# Side-chain changes in a minibinder against a Cupriavidus DUF3077 protein

The starting design was a 90-residue minibinder that laid two helices across a mostly helical surface of its target, a DUF3077 domain-containing protein from Cupriavidus.

Target sequence: MYSHSHHGITAEHNGADMLVTAHSPGENPPSLAVQRAAQLHGLLLMASDHGASSQDPVDFDQGSWESLLSLAVWLAHETQVLSELAMLQGQVLQTD

Starting binder: DELKRALKLHIKNAIFAIVMLALRSGPESSKYKSIVADAKSMKEKVKNDKDLKKEFKEAKKESIKSLEKAKKKAGSDKNIDAALKTLKAL

Predicted starting complex, target first:
């Protein structure tokens, strides 16, 4: 088991799997969910705008697109999980 | 109320990502399937909230309209067709 922490990020490797965690002091699930959703929103807008405005297929290669889309999916997953946690801590969304 | 803002934006993002992943990675990619699963899960979790249900419906309509416009311009495209099928089934 190897573990290292720096910049509020802890990375652990047990020889087979990685666990990477980020410490967000003073945060809460709905606030962090908004941040991740906003990050994803911006990423998707830039990716869509870049692809739509370019008739040249060489702006990003396929590998770069795959990496960018992997990040997008990860941000969506984080937003989902944080939103689910907020729902568990709070009430069903039926108010206001 | 911040949670509702997060969910509204997440709904928009998930629908938008379905379209982008269909077009860039294809409907057989694990990324596409994964984001579709998230959208289905979110639809179920917000089914009893009028505002979020409306947001989901509106996001679908907007993307379907955009895809149908693209299909009309581009003609037959299997990735556009797959995205349309997915969104209409949500």
């Amino acid at each position: 088991m190897y573990s290292h922490s720096h910049h509020g990020i802890t990375a652990e490797h047990n020889g087979a799997d990685m666990l990477v965690t980020a410490h967000s002091p003073g945060e809460n699930p709905p606030s962090l969910a908004v941040q991740r959703a906003a990050q994803l929103h911006g990423l998707l807008l830039m990716a869509s705008d870049h692809g739509a405005s370019s008739q040249d297929p060489v702006d990003f290669d396929q590998g770069s697109w795959e990496s960018l889309l992997s990040l997008a999916v990860w941000l969506a997953h984080e937003t989902q999980v944080l939103s689910e946690l907020a729902m568990l801590q709070g009430q069903v969304l039926q108010t206001d | 109320d911040e949670l509702k803002r997060a969910l509204k934006l997440h709904i928009k993002n998930a629908i938008f990502a379905i379209v982008m992943l269909a077009l860039r990675s294809g409907p057989e990619s694990s990324k596409y399937k994964s984001i579709v699963a998230d959208a289905k899960s979110m639809k179920e979790k917000v089914k009893n909230d009028k505002d979020l249900k409306k947001e989901f419906k509106e996001a679908k309509k907007e993307s379907i309209k955009s895809l149908e416009k693209a299909k009309k311009k581009a003609g037959s495209d299997k990735n556009i067709d797959a995205a349309l099928k997915t969104l209409k089934a949500l």

Every structure and binding outcome described here was computed rather than measured.

The binder's first helix made most of the contacts, running from Glu2 beside target Pro30 to Arg24 against target Trp65. Along the way, binder His10 hydrogen-bonded to target Gln80, and binder Asn13 to the backbone of target Ala37. The second helix added mainly polar contacts, notably with target His77 and Gln80. Each step below was made on the best design so far, called the baseline, and compared with it.

## The ends of the first helix

The predicted effect of L7F on affinity was detrimental. Binder Leu7 had rested against target Met87, whereas the phenylalanine variant could not be placed on the target with confidence. A rigid ring may fit this spot less easily than leucine, but there were no reliable new contacts to check that against.

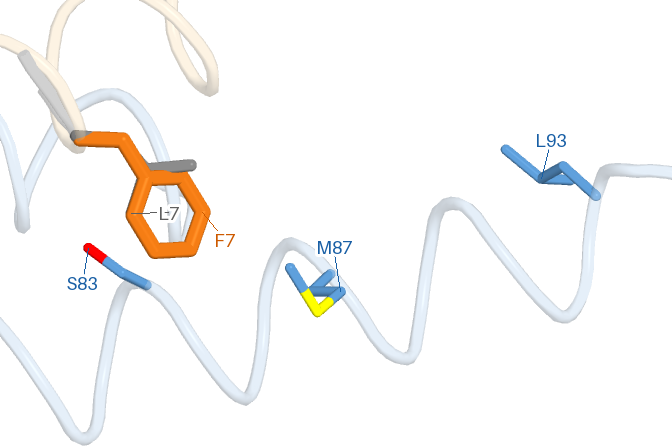
L7F beside target Ser83, Met87 and Leu93, with the old side chain in gray, the new one in orange and target residues in blue. Only one of the repeated predictions is pictured each time, with dashes for its possible hydrogen bonds; some don't hold up in repeat predictions, and the text doesn't count them.

The next step combined E2I, L3Y and H10L, and the computed verdict was unfavorable. Binder Glu2 had touched target Pro30 and Ser31, binder Leu3 had met target Ser83, Ala86 and Met87, and binder His10 had lain against target Ala76, Thr79 and Gln80. No dependable complex emerged. Leucine cannot make histidine's hydrogen bond to target Gln80, although any of the three changes could have been responsible.

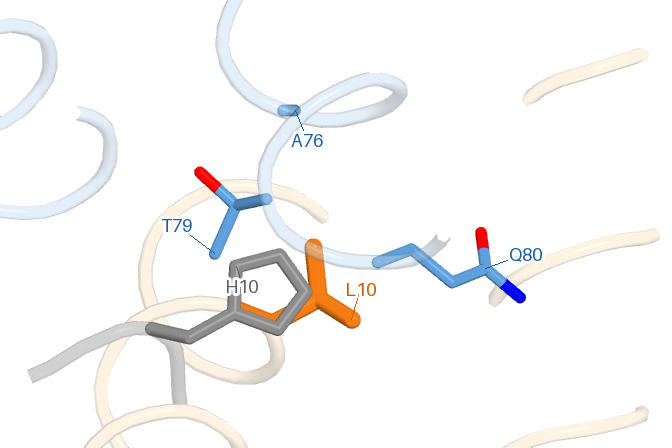
H10L with target Ala76, Thr79 and Gln80.

Calculations indicated that K4H with S25L strongly favored complex formation. Binder position 4 had no steady target contact before or after. Binder Ser25 had only grazed target Glu66 and Leu69, while leucine packed against both and against target Trp65. Next door, binder Arg24 gained a salt bridge to target Asp59, though binder Lys31 lost its own to target Glu66. Better cover for a largely hydrophobic patch is the likeliest explanation, but the changes were not tested separately. Both entered the baseline.

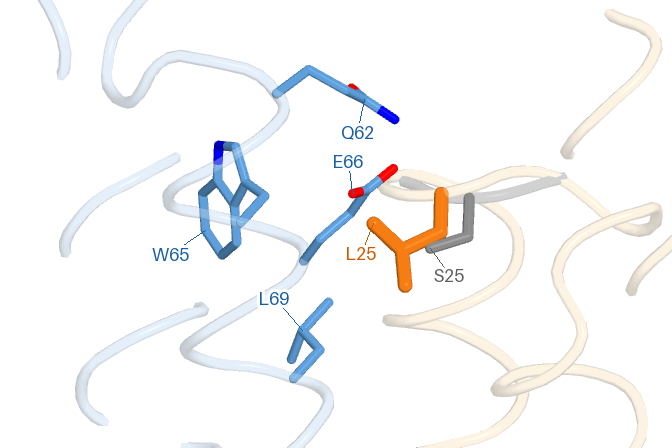
S25L with target Gln62, Trp65, Glu66 and Leu69.

## Contacts across both helices

Applied together, L3Y, L9M and D38E yielded a binder predicted to be much looser. Binder Tyr3 touched target Ala86 and Met87, where leucine had touched Ser83 and Ala86. Binder Met9 kept target Ala37 but exchanged His41 for Val34 and Ala38. Binder Glu38 retained the hydrogen bond to target His77, yet the backbone hydrogen bond linking this position to target Gln80 disappeared, as did binder His10's bond to that glutamine. Disruption around target Gln80 may therefore have contributed.

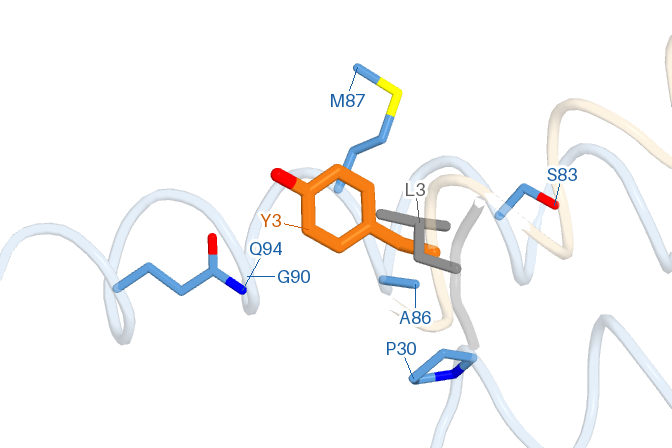
L3Y with target residues including Pro30, Ser83, Ala86 and Met87.

The expected effect of R24I, S34N and M42Y on affinity was severely detrimental. In the baseline, binder Arg24 paired with target Asp59, binder Ser34 hydrogen-bonded to target His77, and binder Met42 brushed target Gln80. The variant had no trustworthy placement. Isoleucine cannot form a salt bridge, which is one plausible cost among several.

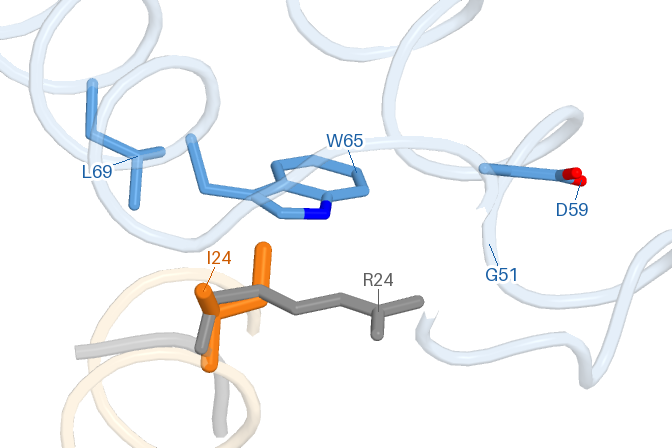
R24I with target Gly51, Asp59, Trp65 and Leu69.

For the variant carrying E2W, A6W and S41L, the computed verdict was strongly negative. Binder Glu2 had sat by target Pro30 and Ser31, binder Ala6 had nestled against target Ala33 and Val34, and binder Ser41 had hydrogen-bonded to target Gln80. How the variant would sit remained uncertain. Two tryptophans might crowd this end of the helix, and leucine lacks the serine hydroxyl.

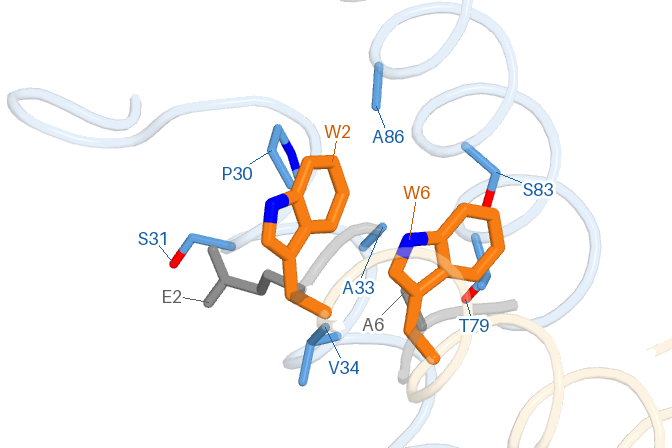
A6W and E2W with target residues including Pro30, Ser31, Ala33 and Val34.

Modelling indicated that R24L, L25F and D38N heavily disfavored complex formation. This step removed the charge that paired with target Asp59, enlarged the leucine lying on target Trp65, Glu66 and Leu69, and neutralized the aspartate bonded to target His77. With no convincing bound arrangement to inspect, these possible costs could not be told apart.

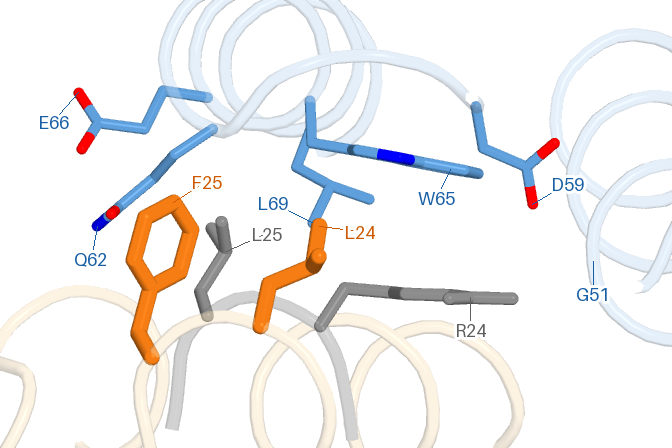
L25F and R24L with target residues including Asp59, Trp65, Glu66 and Leu69.

## Beside target Ala37 and His41

L9V gave a binder predicted to be looser than the baseline. Binder Leu9 had reached target Ala37 and His41, but valine touched only Ala37, and binder His10 also lost its packing against target Gln80. Valine's shorter reach may have mattered, as may its lower preference for helices.

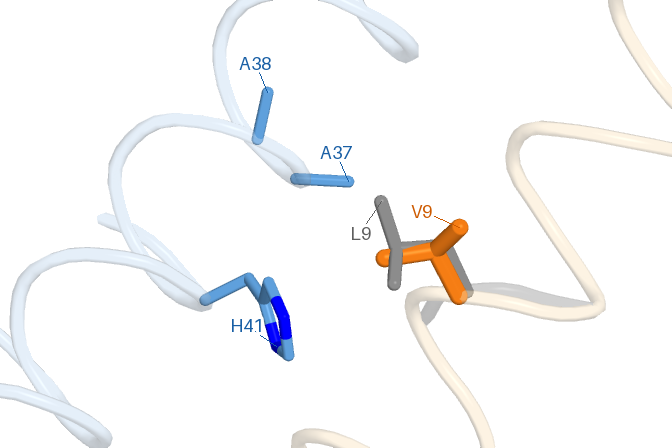
L9V with target Ala37, Ala38 and His41.

L9Q had essentially no predicted effect on affinity. Glutamine touched target Ala37 and His41 just as leucine had, suggesting that a polar side chain of similar size could do the same job. The baseline kept leucine.

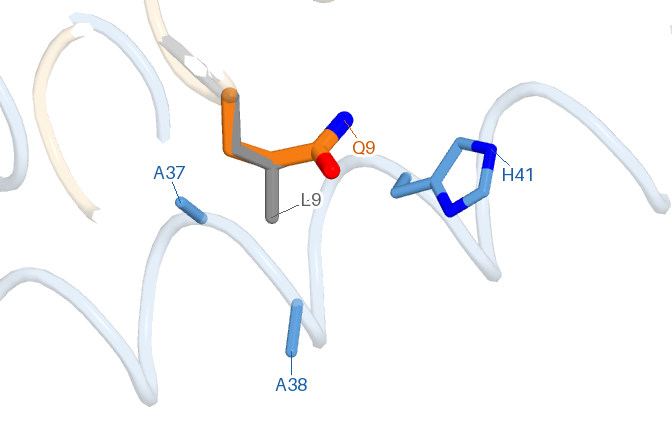
L9Q with target Ala37, Ala38 and His41.

The computed verdict on L9Y was unfavorable. Tyrosine preserved leucine's contacts with target Ala37 and His41 and added target Ala38, so the contacts did not explain the decline.

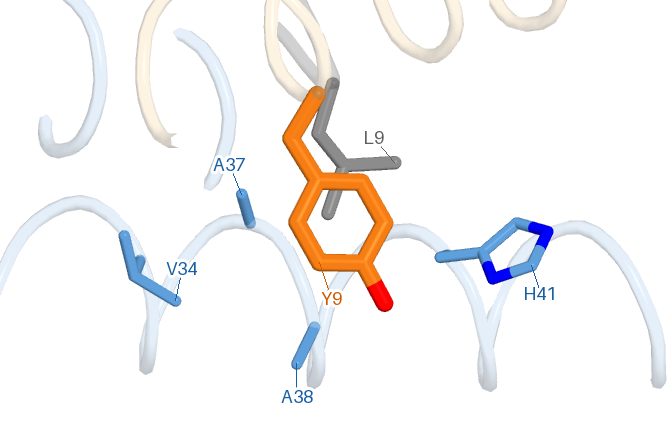
L9Y with target Val34, Ala37, Ala38 and His41.

## Between target Leu44 and Val73

Calculations indicated that A17V favored complex formation. Binder Ala17 had touched only target Leu44, and valine reached target Leu40 as well. Elsewhere, binder Met42 settled against target Gln80 while binder Ser41 lost its hydrogen bond to it. The larger nonpolar side chain probably filled space that alanine had left open, and the change was carried forward.

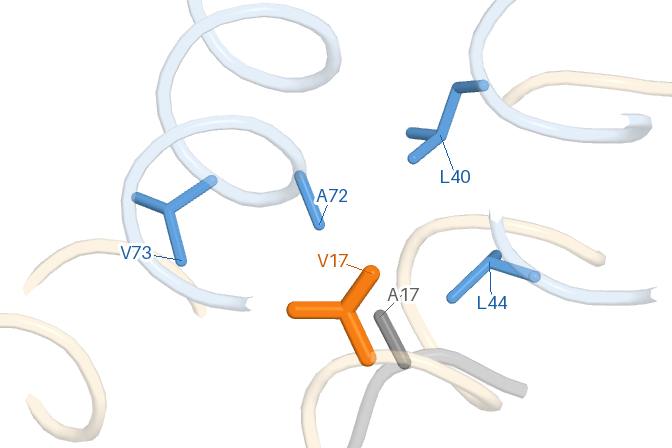
A17V with target Leu40, Leu44, Ala72 and Val73.

D1S, A14L and V17L, applied to that baseline, yielded a binder predicted to be tighter. Binder position 1 made no lasting target contact in either form, and position 14 went from none to a light touch on target Ala76 and Gln80. Binder Leu17 gave up target Leu40 but kept Leu44 and extended to Ala72 and Val73. Spanning these hydrophobic surfaces plausibly helped, though its share was not isolated. All three changes joined the baseline.

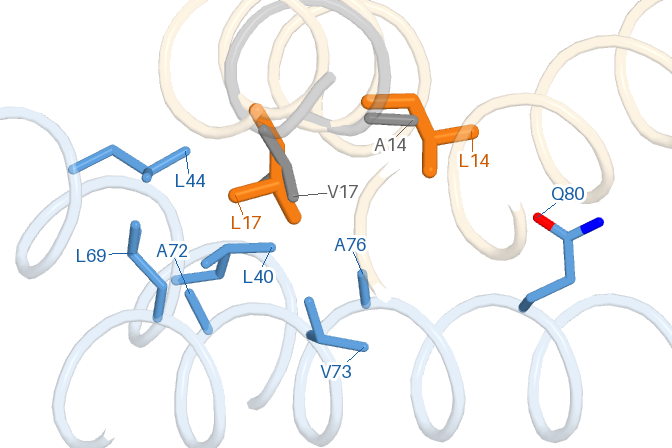
V17L and A14L with target residues including Leu44, Ala72, Val73, Ala76 and Gln80.

## Along the binding face of the first helix

The modelled effect of A6M with R24T on affinity was detrimental. Binder Met6 kept alanine's contacts with target Ala33 and Val34 and added Ser83, but binder Glu2 came away from target Pro30 and Ser31, and binder Leu3 from target Ala86. Binder Thr24 scarcely reached target Leu69 and lacked arginine's contacts with target Asp59 and Trp65. Either the missing salt bridge or extra bulk displacing the start of the helix could account for the result.

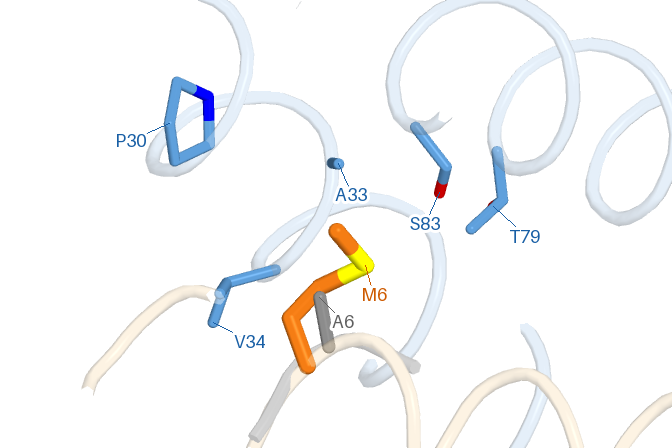
A6M with target Pro30, Ala33, Val34, Thr79 and Ser83.

The F16M variant was computed to be about level with the baseline. Binder Phe16 had lain on target Leu44 and Ser48, while methionine lay on target His41 and Leu44, and binder Asn13 gained a hydrogen bond to that histidine. An aromatic ring thus seemed dispensable here, but phenylalanine stayed in the baseline.

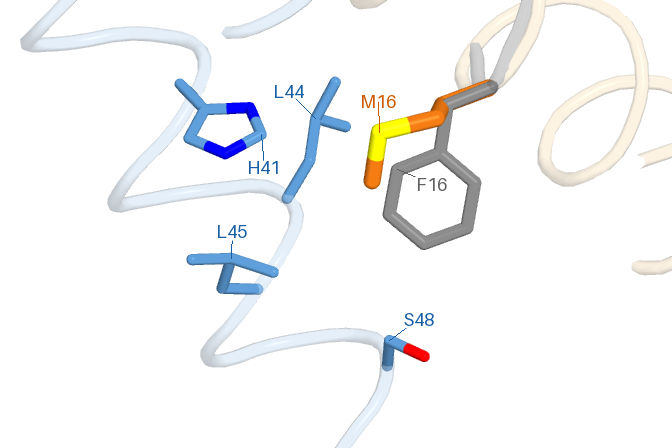
F16M with target His41, Leu44, Leu45 and Ser48.

Calculations indicated that N13L, L25Y and D38F strongly disfavored complex formation. Binder Asn13 had bonded to the backbone of target Ala37, binder Leu25 had covered target Glu66 and Leu69, and binder Asp38 had bonded to target His77. No reliable binding geometry was found. Replacing two hydrogen-bonding side chains with nonpolar ones may have left their partners unsatisfied, and the bulkier tyrosine may have added strain.

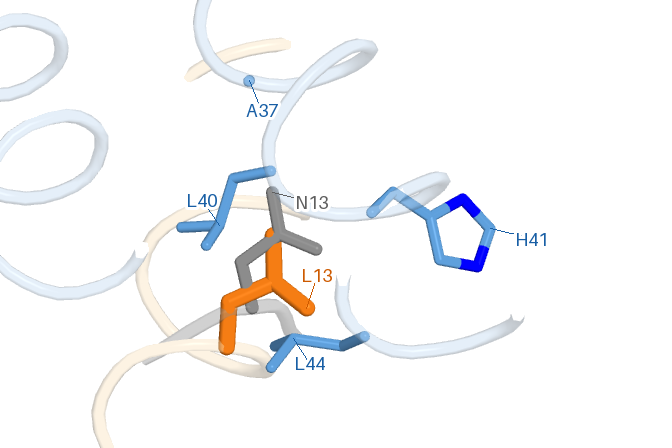
N13L with target Ala37, Leu40, His41 and Leu44.

Together, R5M, A6L and H10L produced a binder expected to be looser. Binder Met5 lost arginine's faint contact with target Val34. Binder Leu6 added target Ser83 to alanine's contacts, while binder Glu2 and Leu3 each lost some packing, much as with methionine at position 6. Binder Leu10 still touched target Thr79 and Gln80, but without histidine's hydrogen bond or its contact with target Ala76. Crowding and the lost bond were both plausible causes.

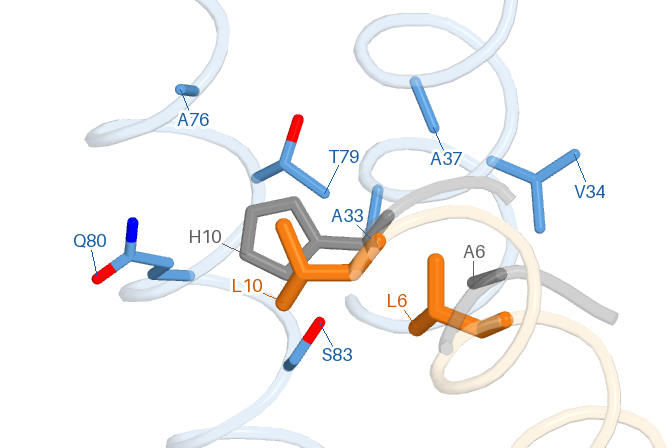
A6L and H10L with target residues including Ala33, Val34, Thr79, Gln80 and Ser83.

The predicted effect of N13Y on affinity was severely detrimental. Tyrosine packed against target Ala37, Leu40 and His41 and hydrogen-bonded to the histidine, but gave up asparagine's bond to the Ala37 backbone and its contact with target Leu44. Binder Leu9, one turn away, also lost its packing on target Ala37, Ala38 and His41. The compact amide probably allowed a close approach that the large ring could not.

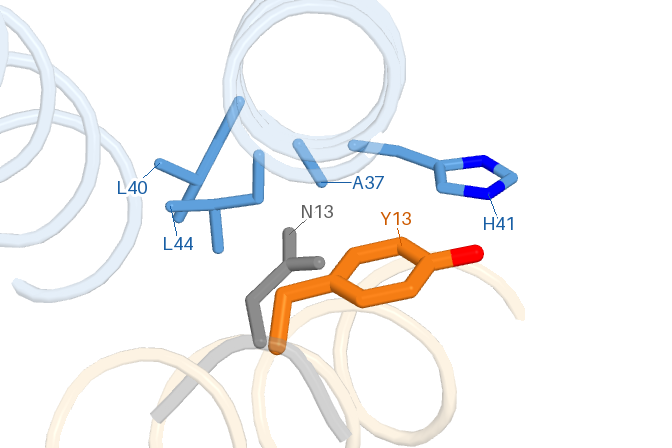
N13Y with target Ala37, Leu40, His41 and Leu44.

## The interface as a whole

The best design of the series differed from the start by D1S, K4H, A14L, A17L (by way of valine) and S25L. It was predicted to bind far better than the starting design, and its interface was modelled with confidence.

Final binder: SELHRALKLHIKNLIFLIVMLALRLGPESSKYKSIVADAKSMKEKVKNDKDLKKEFKEAKKESIKSLEKAKKKAGSDKNIDAALKTLKAL

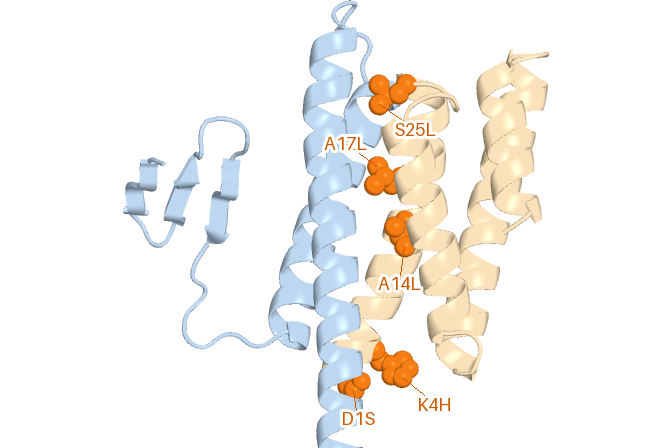
The whole final complex, with the target in pale blue, the binder in pale orange and the side chains that differ from the start as orange spheres.

For this target, the predictions favored a helix that combined aliphatic packing with a few well-placed polar groups. Binder position 17 did better with a nonpolar side chain larger than alanine, facing target Leu44 and its neighbors, and this was the only gain traced to a single change. The largest gain came with leucine at binder position 25, beside target Glu66 and Leu69.

The predictions also favored keeping binder Asn13 against the backbone of target Ala37. Less directly, since the evidence came from combined changes, they supported binder His10, Arg24 and Asp38 as partners for target Gln80, Asp59 and His77, respectively, and a small residue at binder position 6. There was some freedom at binder position 9, where leucine and glutamine ranked alike, and at 16, where phenylalanine and methionine did.

The changes to avoid, on these predictions, were phenylalanine at binder position 7, valine or tyrosine at 9, tyrosine at 13, and combinations that traded the polar anchors for hydrophobic side chains.